# Fitting a helical minibinder to an LprI family protein

A surface that mixes hydrocarbon with charge poses a chemical problem: a binder must cover the nonpolar groups while compensating the polar ones for the water they lose. The target here, a lysozyme inhibitor LprI family protein from Novosphingobium, presented such a surface to a 93-residue minibinder.

Target sequence: MILAPLLLLAATPTQAFNDPAAPCRSASTTYDMVHCYADALGREDKALNAVYARIVRVLNGPERTGLVNAERAWVSFRDSQCSAEFALYGGGTGGPPAELVCRWKLTRERSASLRQSYGWVLKQRER

Starting binder: RRRRRFRRQYRRLYRKLRRMEPVFEEYLKENPDDNDKNAYVFHMYVVLQTKIDSARSTPRIPTDSDIEDILYKYRRRSGLSDLVERLLRVLRE

Predicted structure:
Amino acid sequence: MILAPLLLLAATPTQAFNDPAAPCRSASTTYDMVHCYADALGREDKALNAVYARIVRVLNGPERTGLVNAERAWVSFRDSQCSAEFALYGGGTGGPPAELVCRWKLTRERSASLRQSYGWVLKQRER
Amino acid sequence: RRRRRFRRQYRRLYRKLRRMEPVFEEYLKENPDDNDKNAYVFHMYVVLQTKIDSARSTPRIPTDSDIEDILYKYRRRSGLSDLVERLLRVLRE
């Protein structure tokens, strides 16, 4: 099976017409793309912060310390990986949208990971 | 206590971001037709904003050095060195 080029799947919203949550299918300039992905990232950041705060509120001291340390490590990972992807563009016009897509994807995945790992704790402890 | 100290530190950093906002706005107005450069300018602002906003979710407030490191990533981009220097002055005040 031959897949579409990875660049097409990672760099463009090729899923945009099939994914109603994808916000960037009509952007015509790099500036418009960056605005669109920045808005999408802002929503994912808020979602991550909300689920993280809910979890932290129900954890005891050692459990909270562990999650705080994991989240610090994850933030450092996200920043480093997306900076590394940004650097591949050498100052070219694709850099800003590529970094924001990277940040959007990793933030969305982190939220899902937290819900997967801590969802049962929330169900047991949250009022 | 620790929670009150955290909030004061966060508000101080947030105020620095607010003082940077007019610098970003003025720079964009100076070059309204350069879409590629302006995408970089807006991108820098978004990276700074999200760095500071993420601090709400962790107990560690970004230091001025952390913010400087972000700004330095853009220093060598053609046409942005002046903006970066203006922002560094705001950070250091």

All structures, and all effects of a change on binding, were computed rather than measured. Each mutant was made from the best design so far, called the template, and compared with it. Residues belong to the binder unless assigned to the target.

## The middle of helix 2

The first change was Val47Tyr, at a valine that only grazed target Glu99. Predicted binding strength was level with that of the template, so valine stayed. The tyrosine brushed target Ser83, Glu99 and Arg103, apparently finding room but little to hold.

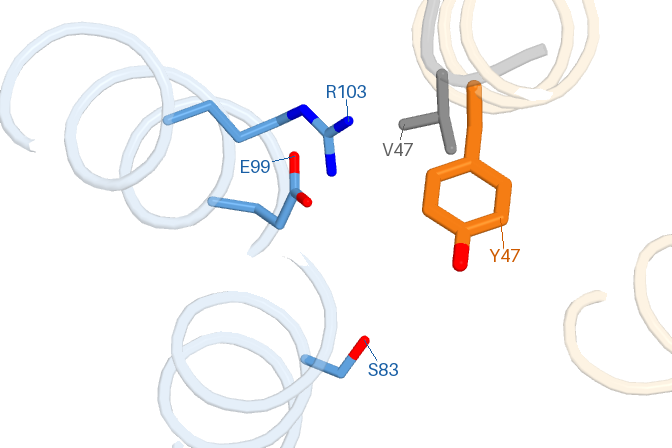
Val47Tyr, with the old side chain gray, the new one orange, and target Ser83, Glu99 and Arg103 blue. Here and below, any dashes link polar atoms that lie close in one sampled model; the text goes by what most predictions agree on, which may be fewer bonds.

Thr50Asn replaced a threonine in marginal contact with target Leu41, Asp45 and Arg103. The change was predicted to help greatly, and this mutant became the template. Asn50 rested against target Leu41 and hydrogen-bonded to target Arg78 and Arg103. Its amide probably reached arginine donors that the shorter threonine could not use.

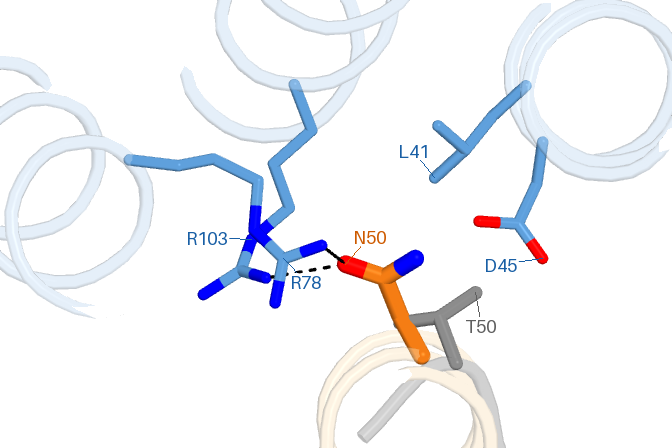
Thr50Asn among target Leu41, Asp45, Arg78 and Arg103.

## The ends of helix 2 and the adjoining loop

Thr58Tyr altered a residue that lay against target Arg72 and Val75 and made a backbone hydrogen bond to that arginine. With this change, computed binding went down. The ring reached target Leu48, Asn49, Tyr52 and Glu71, but the arginine bond vanished and Ser57 lost its hold on target Tyr52. The new contacts seemingly did not repay those displaced.

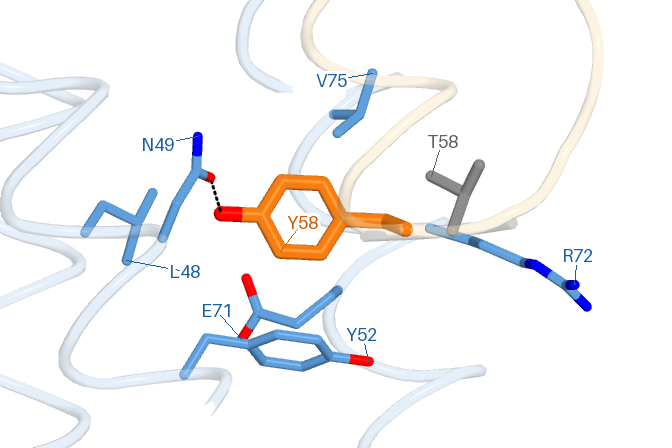
Thr58Tyr with target Leu48, Asn49, Tyr52, Glu71, Arg72 and Val75.

Tyr40Asn came with Arg60Glu. Tyr40 had covered target Phe86 and Pro96 and hydrogen-bonded to the backbone of target Gly91 and Gly92, whereas loop residue Arg60 scarcely met target Arg72. The mutant's modelled grip was looser than before. Glu60 formed a salt bridge with that arginine, but Asn40 merely skimmed target Pro96, suggesting that losing the tyrosine outweighed the charge pairing.

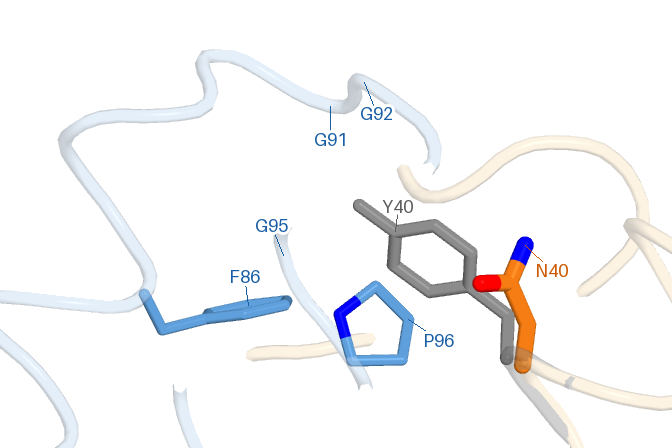
Tyr40Asn beside target Phe86, Gly91, Gly92 and Pro96.

Asn35His and Ser57Pro changed opposite ends of the helix, where Asn35 touched target Tyr31 and Ser57 held target Tyr52. The mutant was expected to bind less tightly than the template. Pro57 kept the serine's packing and backbone hydrogen bond, while His35 made only faint contact. Proline may have strained the helix, although neither change was tested alone.

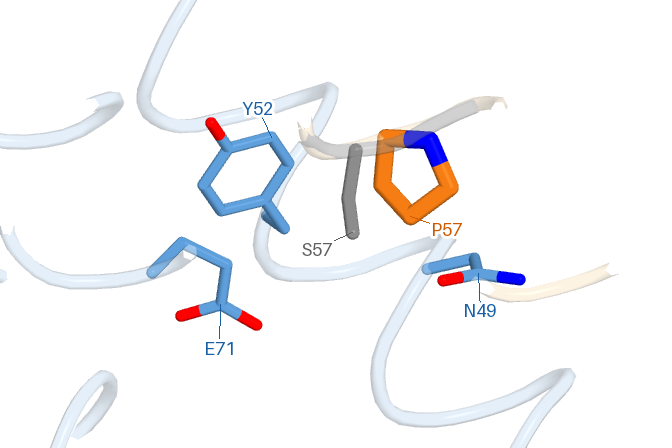
Ser57Pro near target Asn49, Tyr52 and Glu71.

Val47Ala was paired with Pro59Ile. In this template Val47 leaned on target Glu99 and Arg103, and loop residue Pro59 grazed target Val68 and Arg72. The computed verdict was strongly unfavorable. Ile59 gained a backbone hydrogen bond to target Arg72, but Ala47 made no lasting contact, and Lys73 and Tyr74 on helix 3 lost their bonds to target Glu99. Some bulk at position 47 may have supported that network.

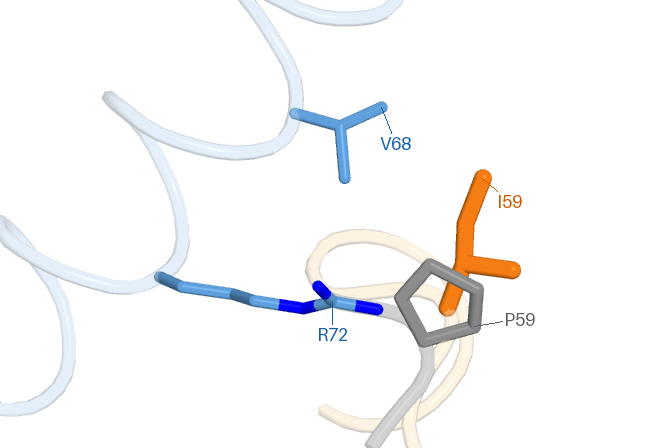
Pro59Ile with target Val68 and Arg72.

## The charged center and helix 3

Lys51Asp reversed the charge of a helix 2 residue that formed a salt bridge with target Asp79. Predicted binding strength fell far below that of the template. Asp51 paired with target Arg78 and Arg103 but also sat near target Asp79. Turning an attraction into a repulsion probably cost more than the new bridges returned.

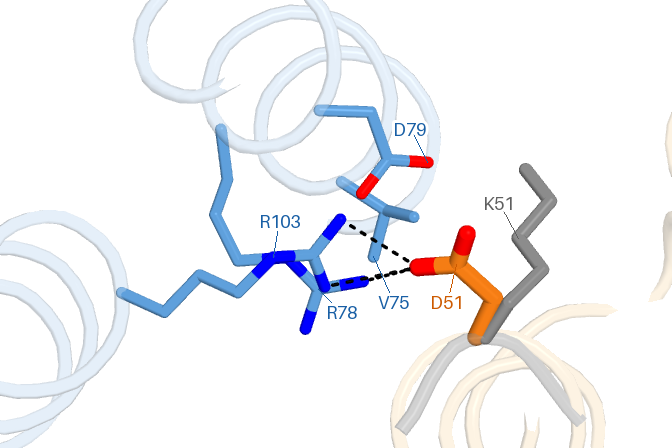
Lys51Asp among target Val75, Arg78, Asp79 and Arg103.

Asn50Gln lengthened the side chain that engaged target Leu41, Arg78 and Arg103. In the prediction the change did essentially nothing, and asparagine stayed. Gln50 lay against target Leu41 and Arg78 and hydrogen-bonded to target Asp45 and Arg103. This polar cluster appeared to offer partners for an amide of either length.

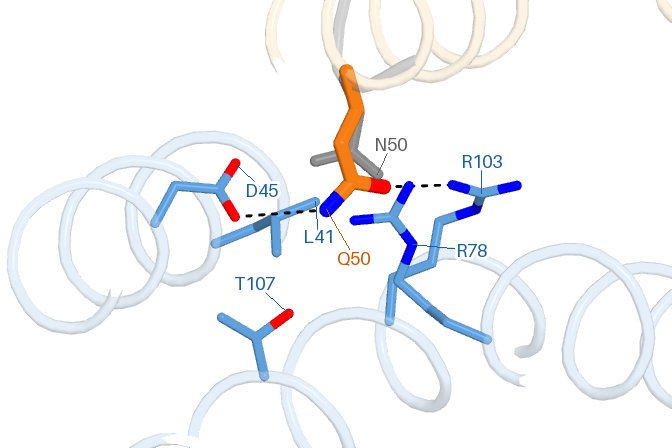
Asn50Gln with target Leu41, Asp45, Arg78 and Arg103.

Arg60Tyr accompanied Lys73His. Arg60 hardly reached target Arg72, while Lys73 touched target Phe86, hydrogen-bonded to target Ser83 and formed a salt bridge with target Glu99. With both changes made, modelled binding dropped. Tyr60 settled against target Arg72, but His73 kept only the phenylalanine contact. Histidine, shorter and mostly uncharged, was probably a poor substitute for lysine.

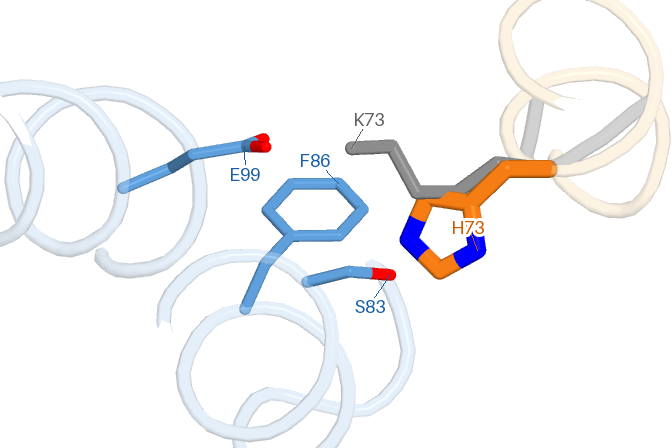
Lys73His beside target Ser83, Phe86 and Glu99.

Asp53Glu extended a helix 2 carboxylate that lay near the like charge of target Asp45. The predicted grip was looser than before. Glu53 found no steady partner, and the hydrogen bond from Tyr74 to target Glu99 disappeared. The local contacts did not explain the decline.

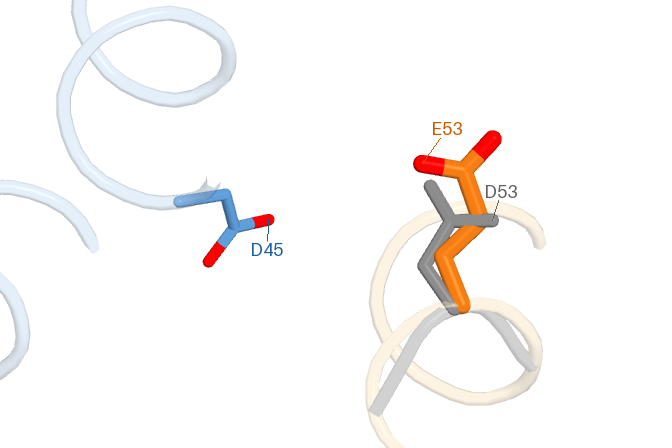
Asp53Glu with target Asp45.

## Along the binding face of helix 2

His43Gly and Pro59Gly removed two side chains. His43 had nestled among target Phe86, Pro96, Glu99 and Leu100, hydrogen-bonding to the glutamate, while Pro59 lightly touched target Val68 and Arg72. The mutant was expected to bind more tightly, and it became the template. Neither glycine made much contact, although Arg60 now lay against target Arg72. Relief of crowding or a freer loop might have contributed, but the contacts gave no clear explanation.

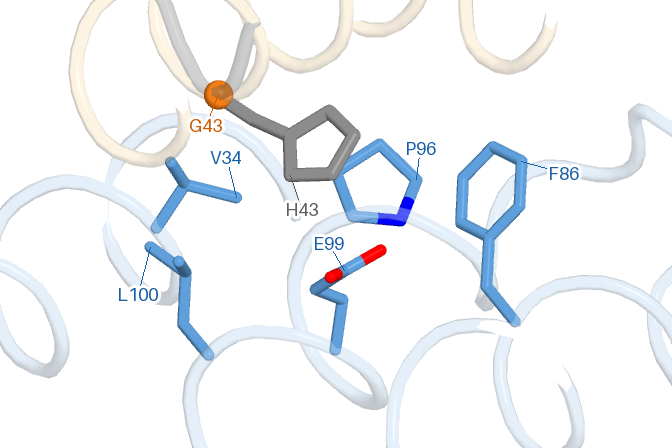
His43Gly among target Val34, Phe86, Pro96, Glu99 and Leu100.

Tyr40Leu was combined with Ser54Trp. The tyrosine had bonded to the target's glycine loop, and Ser54 had touched target Val75 and hydrogen-bonded to target Arg78. The predicted verdict was heavily unfavorable. Trp54 spread over a patch including target Leu48, Trp74 and Val75 and bonded to target Asp45, while Leu40 retained only target Pro96. The added surface probably could not replace the bonds of the two lost hydroxyl groups.

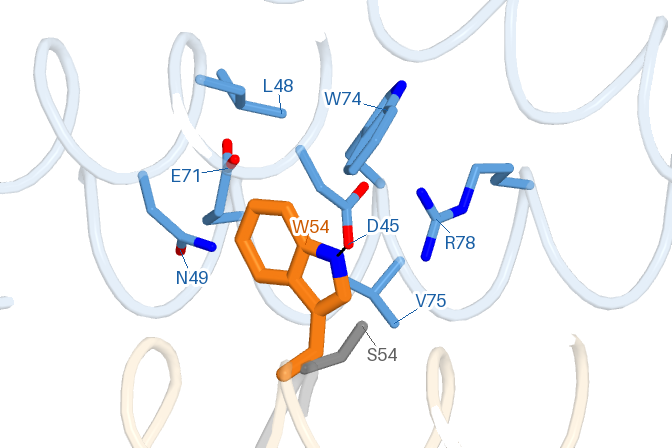
Ser54Trp with target Asp45, Leu48, Trp74, Val75 and Arg78.

Asn38Gln lengthened a residue resting on target Tyr31. Computed binding strength was level with that of the template, which was retained. Gln38 rested on the same ring, so the extra methylene apparently added little.

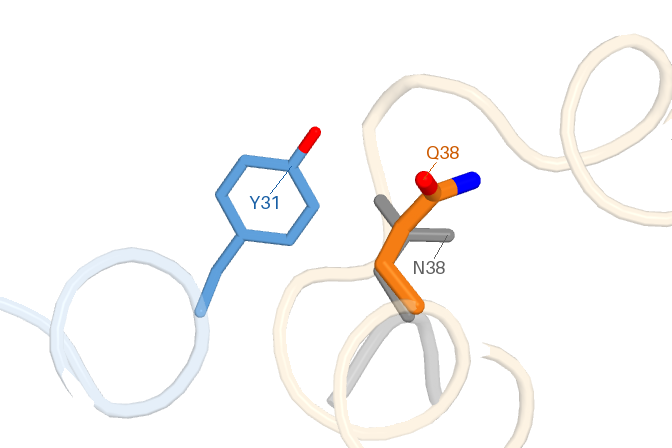
Asn38Gln beside target Tyr31.

Phe42Tyr came with Asp53Gln. Phe42 had contacted target Val34, His35 and Ala38, and Asp53 still faced target Asp45. The changes were predicted to help, and both entered the template. Tyr42 exchanged target Val34 for target Tyr31, neutral Gln53 just brushed target Asp45, and Tyr74 regained its bond to target Glu99. Removing a repulsion and shifting the ring were both plausible causes, and they could not be separated.

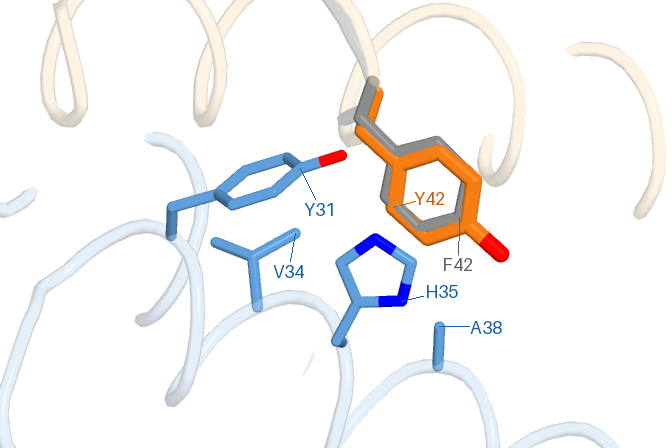
Phe42Tyr with target Tyr31, Val34, His35 and Ala38.

## The first turns of helix 2 and their neighbors

Ala39Trp and Gly43Asp replaced an alanine lying against target Thr30 and Tyr31 and a glycine just within reach of target Val34. With these changes, predicted binding fell sharply. The binder could no longer be placed reliably on the target, so no new contacts could be assigned. An oversized ring or a buried charge might have prevented close approach.

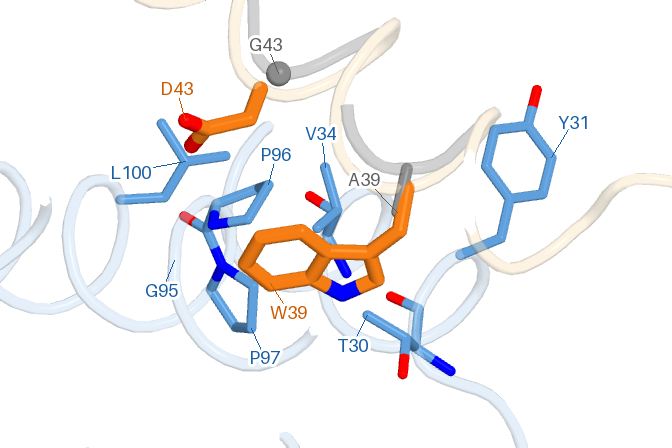
Ala39Trp and Gly43Asp laid onto the template's pose, with target Thr30, Tyr31, Val34, Pro96 and Leu100.

Asn38Lys put a positive charge at the position touching target Tyr31. The modelled grip was neither tighter nor looser, and asparagine stayed. Lysine kept the same contact, as glutamine had, suggesting tolerance for different polar side chains.

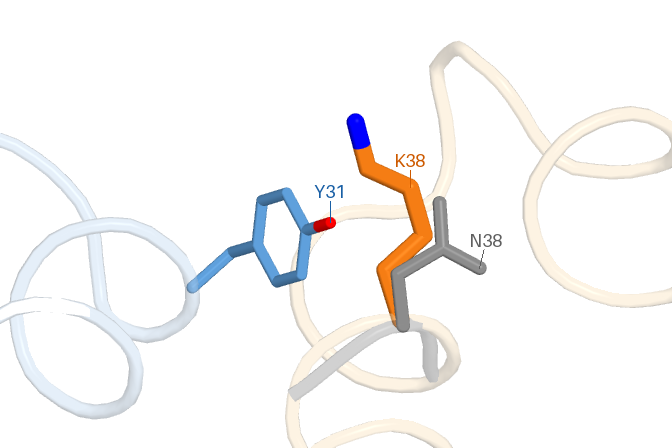
Asn38Lys beside target Tyr31.

Asp36Thr was joined by Ala39Ile. Asp36 had hydrogen-bonded to target Thr30 and touched target Thr93, near where Ala39 met target Thr30 and Tyr31. The computed verdict was strongly unfavorable. Thr36 lacked the hydrogen bond, Ile39 reached target Thr93 and Pro96, and Asn35 and Asn38 lost their packing. The branched isoleucine may have levered this end of the helix away.

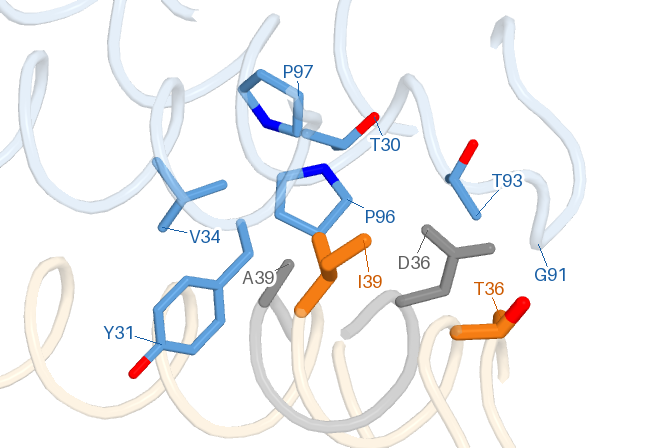
Ala39Ile and Asp36Thr with target Thr30, Tyr31, Thr93 and Pro96.

Ala39Phe and Tyr40Arg changed the same alanine and the tyrosine that spanned target Phe86, Gly91, Gly92 and Pro96. The mutant was expected to bind far less tightly than the template. Phe39 met target Thr30, Val34 and Pro97, while Arg40 kept only target Pro96 and a bond to the backbone of target Gly91. Asn35 and Asn38 again lost their packing, consistent with crowding at position 39 compounded by loss of the tyrosine.

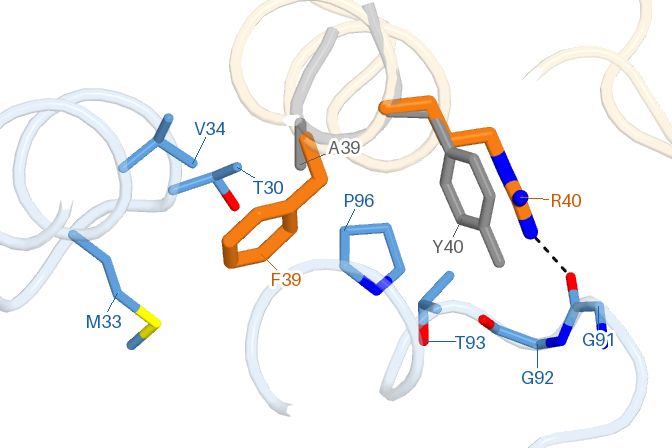
Tyr40Arg and Ala39Phe with target Thr30, Val34, Gly91, Gly92 and Pro96.

Asn35His was paired with Val47Lys. Asn35 now touched target Thr29, and Val47 still leaned on target Glu99 and Arg103. Predicted binding strength was far lower than for the template. His35 preserved its contact, while Lys47 formed a salt bridge with target Glu99 and Lys73 lost its own. The new lysine probably competed for a partner already in use.

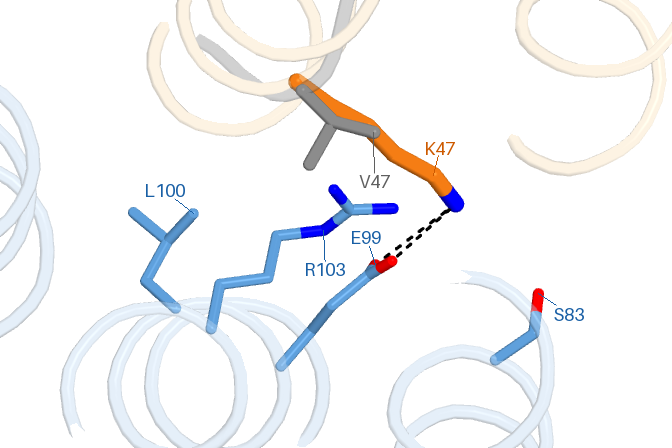
Val47Lys among target Ser83, Glu99, Leu100 and Arg103.

## The whole interface

The best design carried Phe42Tyr, His43Gly, Thr50Asn, Asp53Gln and Pro59Gly. It was predicted to bind far better than the starting binder, with a confidently modelled interface.

Final binder: RRRRRFRRQYRRLYRKLRRMEPVFEEYLKENPDDNDKNAYVYGMYVVLQNKIQSARSTGRIPTDSDIEDILYKYRRRSGLSDLVERLLRVLRE

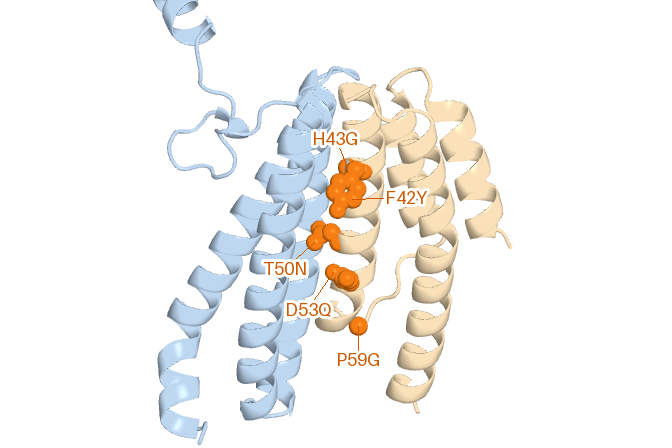
The final complex, with the target pale blue, the binder pale orange and the side chains that differ from the start as orange spheres.

The predictions most clearly favored an amide at binder position 50, either asparagine or glutamine, facing target Arg78 and Arg103. Around it they favored Lys51 opposite target Asp79 and a compact threonine at 58. Paired changes, which were less decisive, pointed to tyrosine at 40 against the target's glycine loop, a small residue at 39, hydrogen-bonding Asp36 and Ser54, and Lys73 paired with target Glu99. Position 47 accepted valine or tyrosine, both uncharged and larger than alanine, and position 38 tolerated several polar residues. Glycines at 43 and 59 were favored together, as were Tyr42 and a neutral Gln53.

The predictions disfavored an acid at 51, glutamate at 53 and tyrosine at 58, along with mutants that enlarged Ala39, replaced Tyr40 or broke the Lys73 salt bridge. On this surface, a new salt bridge or a broader patch of packing seldom improved computed binding when it displaced polar interactions already in place.